Mutating a minibinder against kynurenine formamidase

A phenylalanine on a loop of kynurenine formamidase is the landmark of this target site. Helices 3 and 4 of an 89-residue minibinder meet over it, amid a mix of nonpolar and charged target side chains.

Target sequence: MKHSAEMEKDELERQYSPSRWSPRMSADDVIKAHVKALKEGTEQARSLAQTLLSVPYGEGEGEKLDVYIPRTNSLDLPLVIYIHGGYWQFLGKEESGFMAVPLIDKGVVVVAVGYDIAPKGNMDLMVSQVRKSVVSVIEQYSHISGLYLCGHSAGAHLAAMVLSTDWSQYSITPQIKGAFLVSGIYDLLPILSTYVNEPLKMTQEVAVRNSPSQLVPQLKLSSSDCHIVVAVAENDSPEFRKQSEEYYKTLEASGLNVTMEDVANTDHFSIIEQLVDGEYHLTKLLLKMMGKS

Starting binder: MTLFDRAFNIVRRFQDEGISNLQDLIDAIEDLVEADGEPDDLMDAILRKLREYKEDAEEEAESEEDLEALGMRVIGLMLSFFRIFFGKR

Computed backbone of the complex, before any changes:
Amino acid sequence: MKHSAEMEKDELERQYSPSRWSPRMSADDVIKAHVKALKEGTEQARSLAQTLLSVPYGEGEGEKLDVYIPRTNSLDLPLVIYIHGGYWQFLGKEESGFMAVPLIDKGVVVVAVGYDIAPKGNMDLMVSQVRKSVVSVIEQYSHISGLYLCGHSAGAHLAAMVLSTDWSQYSITPQIKGAFLVSGIYDLLPILSTYVNEPLKMTQEVAVRNSPSQLVPQLKLSSSDCHIVVAVAENDSPEFRKQSEEYYKTLEASGLNVTMEDVANTDHFSIIEQLVDGEYHLTKLLLKMMGKS
Amino acid sequence: MTLFDRAFNIVRRFQDEGISNLQDLIDAIEDLVEADGEPDDLMDAILRKLREYKEDAEEEAESEEDLEALGMRVIGLMLSFFRIFFGKR
């Protein structure tokens, strides 16, 4: 954070442009491969699961989610909510079903959350929407054995904001048993001066109140029983790696149940793409956490 | 030059020339994808968001001048997308 606050704008934008750090492809090619991998995995999940598309959790057009349901008649299945990345301004639930591929066969319900990306939405709205979606999922699916979160990049930020929610203002208090925060950003101050902020138009005050790194006391009150996995790709940028390392250290110092996963041979994109594979390390960890190993 | 480089150049041209019509932008990118001859999931995702932005702008606009201003805003946001995700200038 101190280091990034003192960088020139050009270097800061390089550090916060993850596609420039992939050893496997050019920046253009890695984004193209990413979208293709997510969409193909989502199409595969839709062929394997009973799928409920565009289920409303609020009144807004973007306040919808997709549900991927195992074809079993079993009750009390674990449920994981996936929150997509894209710097709060790209992607959607339409590319977010891919992780269901190995999970459906193991009897896990997967929910892919949509939210109003910028410029239609703003940071406060998107955080509010994702929090509301969690309440809606619990209200609609009363027969689950446990609630889990998985978020990528900007979606990991939103998942961390969910964990940091004061639930006294809501109709229910979610019991979130586990969360996978994958290549996330937890301190928003460094991106204020970058092109990332142009559609978001965050002030410093908005960025501070929406930085999970500033909300660990509230997270401790609301999510003390959650097992938090902070994952980072070997080939994430130095600033993205620092974001995860510092958040992990802050969570650990607060006595929370947190582990750090530094995932070898991945970049910012392949770390999440590989969740389509039942033999992938993070897929196995997620299944184990849900009692499905 | 990649399909994606060509798409970026189209968006930049729209900005440089002050062309605010989002349907014309969508059509130009669709023509580019059709000429390439292969499906491209990234371009499909971009086109989906552009179509959503066009519909939102049409619903929000109270005049033709409003619609032109909203169109230019979307074009600017598309350029920011290329700069952040792909390092374009």
């Amino acid at each position: 954070m101190k280091h990034s606050a003192e960088m020139e704008k050009d270097e800061l934008e390089r550090q916060y442009s993850p596609s420039r750090w992939s050893p496997r492809m050019s920046a253009d090619d890695v984004i193209k491969a990413h979208v293709k991998a997510l969409k193909e995995g989502t199409e595969q999940a839709r062929s394997l699961a009973q799928t409920l598309l565009s289920v409303p959790y609020g009144e807004g057009e973007g306040e919808k989610l997709d549900v991927y349901i195992p074809r079993t008649n079993s009750l009390d299945l674990p449920l994981v909510i996936y929150i997509h990345g894209g710097y709060w301004q790209f992607l959607g639930k339409e590319e977010s079903g891919f992780m269901a591929v190995p999970l459906i066969d193991k009897g896990v319900v997967v929910v892919a959350v949509g939210y109003d990306i910028a410029p239609k939405g703003n940071m406060d709205l998107m955080v509010s929407q994702v929090r509301k979606s969690v309440v809606s999922v619990i209200e609609q699916y009363s027969h689950i054995s446990g609630l889990y979160l998985c978020g990528h990049s900007a979606g990991a930020h939103l998942a961390a904001m969910v964990l940091s929610t004061d639930w006294s203002q809501y109709s229910i208090t979610p019991q979130i048993k586990g969360a996978f925060l994958v290549s996330g950003i937890y301190d928003l101050l460094p991106i204020l001066s970058t092109y990332v902020n142009e559609p978001l138009k965050m002030t410093q005050e908005v960025a501070v109140r929406n930085s999970p790194s500033q909300l660990v006391p509230q997270l401790k009150l609301s999510s003390s029983d959650c097992h938090i996995v902070v994952a980072v790709a070997e080939n994430d940028s130095p600033e993205f790696r620092k974001q995860s390392e510092e958040y992990y250290k802050t969570l650990e110092a607060s006595g929370l149940n947190v582990t750090m996963e530094d995932v070898a041979n991945t970049d910012h994109f392949s770390i999440i793409e590989q969740l389509v594979d039942g033999e992938y390390h993070l897929t196995k960890l997620l299944l184990k956490m849900m009692g499905k190993s | 030059m990649t399909l994606f480089d060509r798409a970026f150049n189209i968006v930049r041209r729209f900005q440089d020339e002050g062309i605010s019509n989002l349907q014309d932008l969508i059509d130009a990118i669709e023509d580019l994808v059709e000429a390439d001859g292969e499906p491209d999931d990234l371009m499909d995702a971009i086109l989906r968001k552009l179509r959503e932005y066009k519909e939102d702008a049409e619903e929000e606009a109270e005049s033709e001048e409003d619609l032109e201003a909203l169109g230019m805003r979307v074009i600017g946001l598309m350029l920011s997308f290329f700069r952040i995700f792909f390092g374009k200038r």

All the structures and binding outcomes here come from computation, and none has been measured. Each round makes one mutation in the reference, meaning the best binder so far.

1. Phe81Gln is predicted to bind more weakly than the reference. In helix 4 of the binder, Phe81 rests against that landmark, the target's Phe90, whereas glutamine cannot be placed with confidence. Trading an aromatic ring for a flexible polar amide probably costs a useful hydrophobic contact, so Phe81 stays.

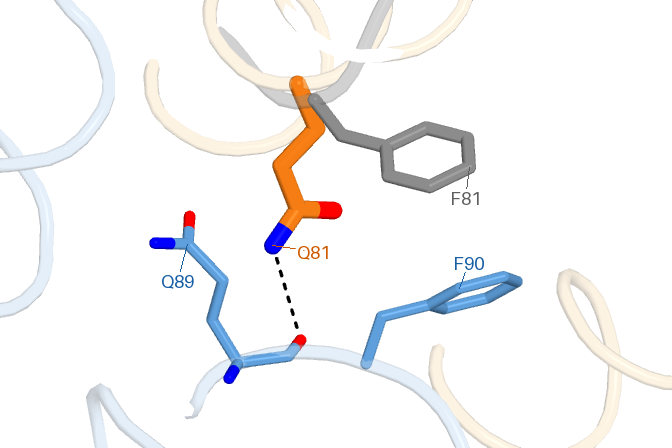
Phe81Gln beside target Gln89 and Phe90, with the old side chain in gray, the new one in orange and target residues in blue. The close-ups each come from a single predicted structure, whose polar contacts are dashed; the text goes by what most predictions agree on, which may be fewer bonds.

2. Tyr53Arg, compared with the reference, produces looser predicted binding. Both side chains reach from helix 3 to the target's Pro119. Elsewhere, binder Arg48 gains a salt bridge to target Glu94, and binder Lys49 a hydrogen bond to the backbone of target Leu91. The loss despite these additions suggests that a flat aromatic face suits the proline ring better than a charged chain does. Tyr53 is retained.

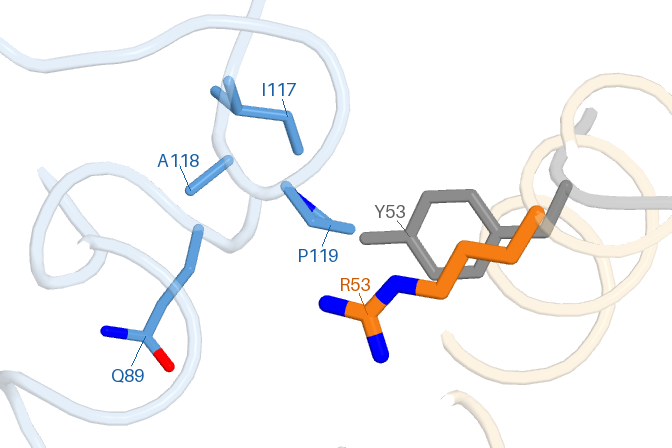
Tyr53Arg with target Gln89, Ile117, Ala118 and Pro119.

3. Phe85Tyr has no expected effect on affinity. Phe85, in helix 4, sits among the target's Ile31, Gly86, Tyr87 and Phe90, with a backbone hydrogen bond to target Ser19. Tyrosine keeps that bond and adds hydrogen bonds to the backbone of Gly86 and Tyr87, but gives up the packing against Ile31 and Phe90. Polar gains may simply offset nonpolar losses, and the reference is unchanged.

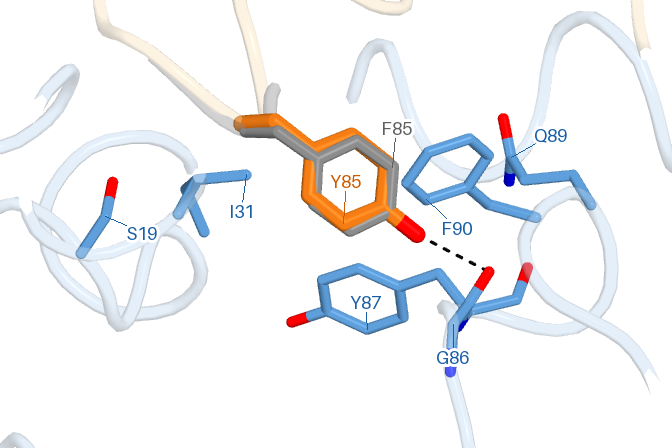
Phe85Tyr among target Ser19, Ile31, Gly86, Tyr87, Gln89 and Phe90.

4. For the Asp41Ala variant, the modelled strength of binding holds about level. Asp41, in helix 3, lies against the target's Lys36 and Lys39, but also near the like charge of its Glu40. Alanine touches target Val35 and Lys36. Removing the carboxylate plausibly removes attraction and repulsion together, leaving little net change. The mutation is not carried forward.

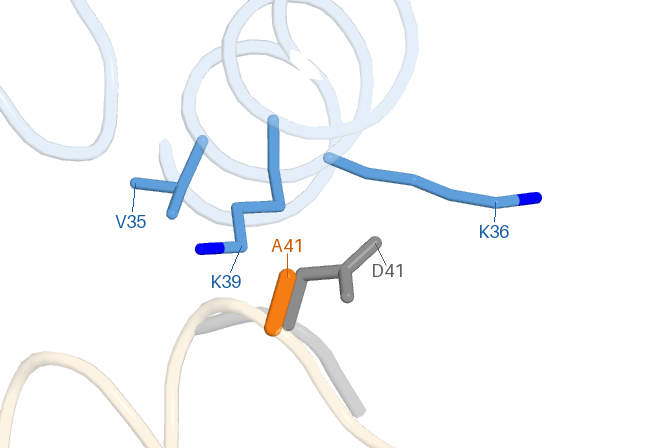
Asp41Ala next to target Val35, Lys36 and Lys39.

5. Asp40Glu seems to hurt binding in the prediction. This binder loop residue forms a salt bridge with the target's Lys32 either way, and glutamate also leans against that lysine. Meanwhile, binder Lys49 gains a hydrogen bond to the backbone of target Ala118, and one like-charge pairing (binder Asp41, target Glu40) gives way to another (binder Arg89, target Arg20). These contacts do not clearly explain the decline, though the shorter aspartate may fit the loop better. Asp40 stays.

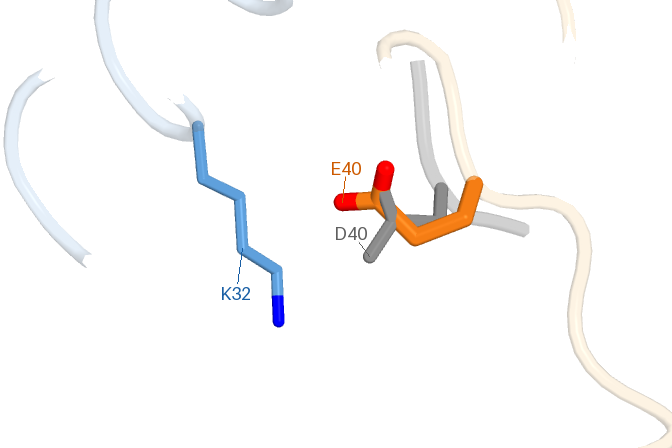
Asp40Glu and target Lys32.

6. With Lys49Thr, affinity for the target is predicted to increase. Lysine extends from helix 3 to the target's Ile117, while threonine only grazes Gln89, Phe90 and Ile117. Binder Arg48 also picks up a salt bridge to target Glu94, although the same bridge did not rescue round 2. One reading is that a compact, neutral residue is easier to accommodate beside this largely nonpolar patch than a long, charged one. This variant becomes the reference.

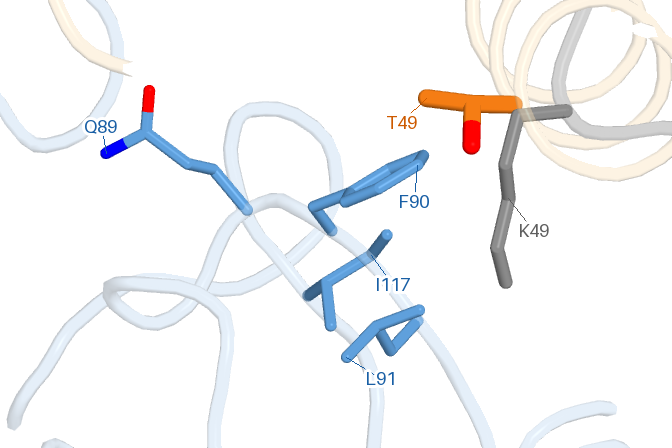
Lys49Thr with target Gln89, Phe90, Leu91 and Ile117.

7. Lys88Arg versus the reference comes out equivalent in computed binding. From the binder's C-terminal loop, either residue makes a salt bridge with the target's Asp28, so both forms of positive charge appear to serve. A new bridge between binder Arg89 and target Glu13 brings no evident benefit, and Lys88 remains.

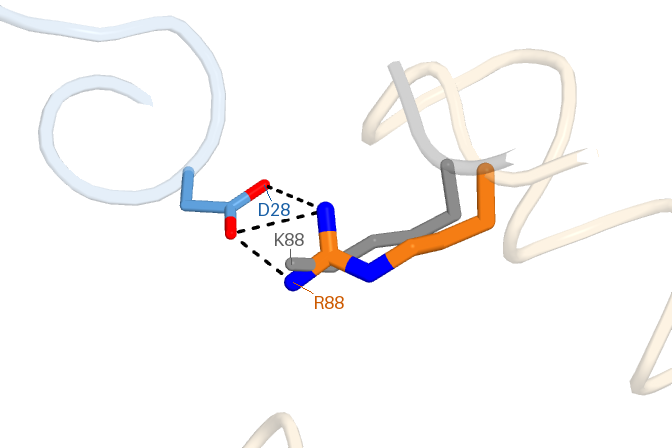
Lys88Arg and target Asp28.

8. Glu52Leu produces tighter predicted binding than the reference. Glutamate at this helix 3 position hardly reaches the target's Ile117, whereas leucine settles against it. An isoleucine side chain offers a carboxylate no polar partner, so covering it with another hydrocarbon is the likely source of the gain. Leu52 joins Thr49 in the reference.

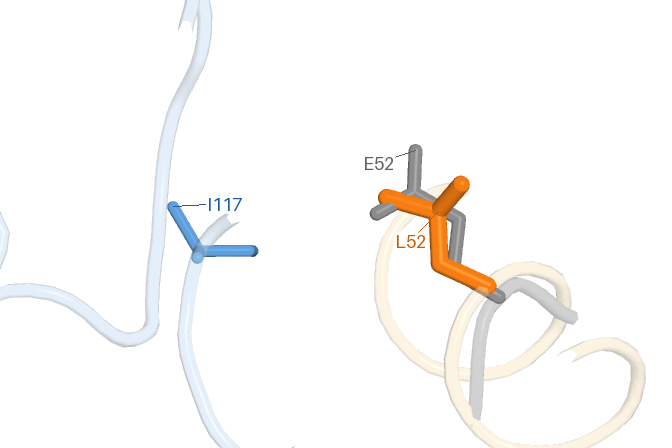
Glu52Leu and target Ile117.

9. The expected effect of Arg73Tyr on affinity is negligible. Arg73, in helix 4, holds its positive charge near the target's Lys201, and tyrosine replaces that apparent repulsion with direct contact against the lysine. On paper this looks attractive, but water may already screen two such flexible charges, leaving little to gain. The reference keeps Arg73.

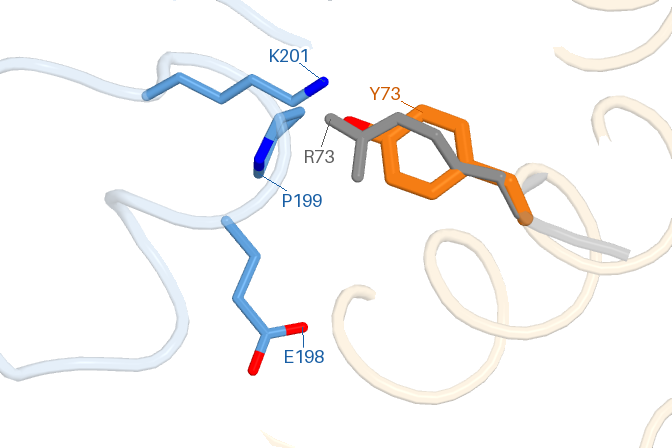
Arg73Tyr near target Glu198, Pro199 and Lys201.

10. For the Ser80Ala variant, predicted binding strength is largely preserved. Ser80, in helix 4, touches the target's Tyr195 and hydrogen-bonds to its Glu198. Alanine contacts both without the bond, and binder Ile84 gains a contact with target Glu13. The hydrogen bond therefore looks dispensable, perhaps because water serves the glutamate equally well. Alanine is not adopted.

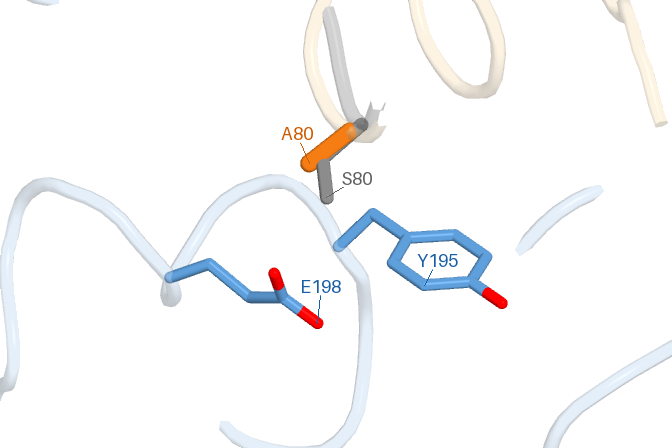
Ser80Ala with target Tyr195 and Glu198.

11. Ser80Thr seems not to matter for modelled binding. Threonine preserves serine's contact with target Tyr195 and its hydrogen bond to target Glu198, and adds some packing against the glutamate. Taken with the alanine result, this suggests that the position tolerates small residues with or without a hydroxyl. Ser80 stays.

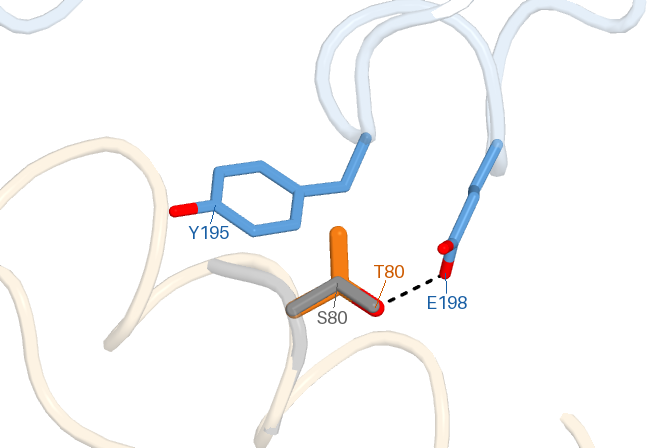
Ser80Thr with target Tyr195 and Glu198.

12. With Phe4Val, affinity is expected to rise. Phe4, in helix 1, has no consistent contact with the target, while valine sits against target Asp28. Binder Thr2 now hydrogen-bonds to that same aspartate, and binder Arg83 gains a salt bridge to target Glu13. Valine is no natural partner for a carboxylate, so the benefit may be indirect, with less bulk letting the binder's N-terminus settle closer. Val4 enters the reference.

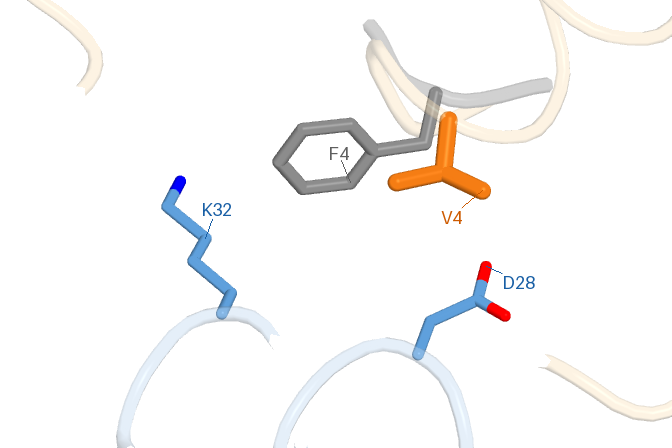
Phe4Val near target Asp28 and Lys32.

13. Asp56Trp is computed to bind more strongly than the reference. Aspartate, in helix 3, touches the target's Lys120, and tryptophan covers both Lys120 and Pro119. The broad indole probably gains by burying the proline ring and the hydrocarbon stem of the lysine. Binder Ser80 trades its hydrogen bond to target Glu198 for simple contact, consistent with that bond mattering little. Trp56 is carried forward.

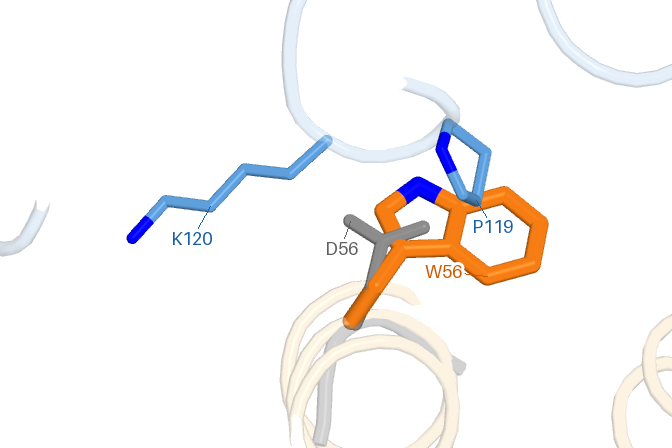
Asp56Trp with target Pro119 and Lys120.

14. For the Ala45Leu variant, the predicted strength of binding stays about the same. Ala45, in helix 3, touches the target's Phe90, and leucine extends that reach to Val35, Leu91 and Glu95. Nearby, binder Asp41 loses both its contact with target Val35 and its proximity to target Glu40. The cost of fitting a larger side chain may cancel the added packing, though the contacts alone do not settle this. Ala45 is retained.

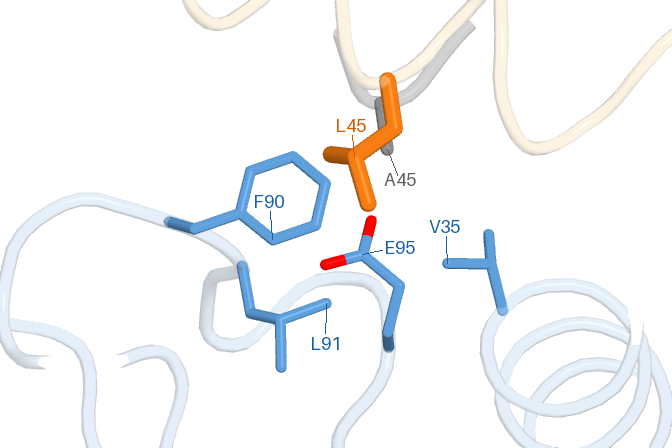
Ala45Leu among target Val35, Phe90, Leu91 and Glu95.

The best design of the series combines Phe4Val, Lys49Thr, Glu52Leu and Asp56Trp. It ranks far above the starting binder in predicted binding, and its interface is modelled with confidence.

Final binder: MTLVDRAFNIVRRFQDEGISNLQDLIDAIEDLVEADGEPDDLMDAILRTLRLYKEWAEEEAESEEDLEALGMRVIGLMLSFFRIFFGKR

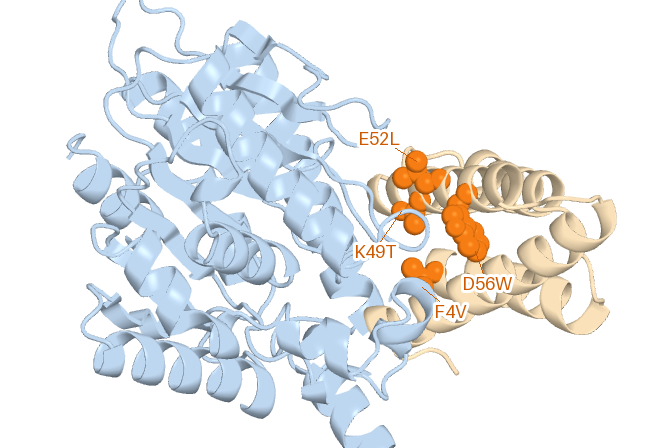
The final complex, with the target in pale blue, the binder in pale orange and the side chains that differ from the start as orange spheres.

So what does this target want? The predictions favor uncharged, mostly nonpolar cover over its Phe90 and its loop from Ile117 to Lys120. On the binder, that means an aromatic ring at 81, a compact neutral residue at 49 (threonine rests against Phe90 in the final model), an aliphatic side chain at 52 facing Ile117, and aromatics at 53 and 56 around Pro119. Binder Ile84 and Phe85 continue the interface over target Tyr87, with tyrosine an acceptable alternative at 85.

Around that patch, the favored design pairs binder Asp40 with target Lys32, binder Arg48 with target Glu94 and Glu95, and a positive residue at binder position 88 with target Asp28. Valine is preferred to a bulky ring at binder position 4, while the alternatives tried at 41, 45, 73 and 80 make little predicted difference. The substitutions to avoid, on these predictions, are glutamine at 81, arginine at 53, the longer acid at 40, and a return to the original charged residues at 49, 52 and 56.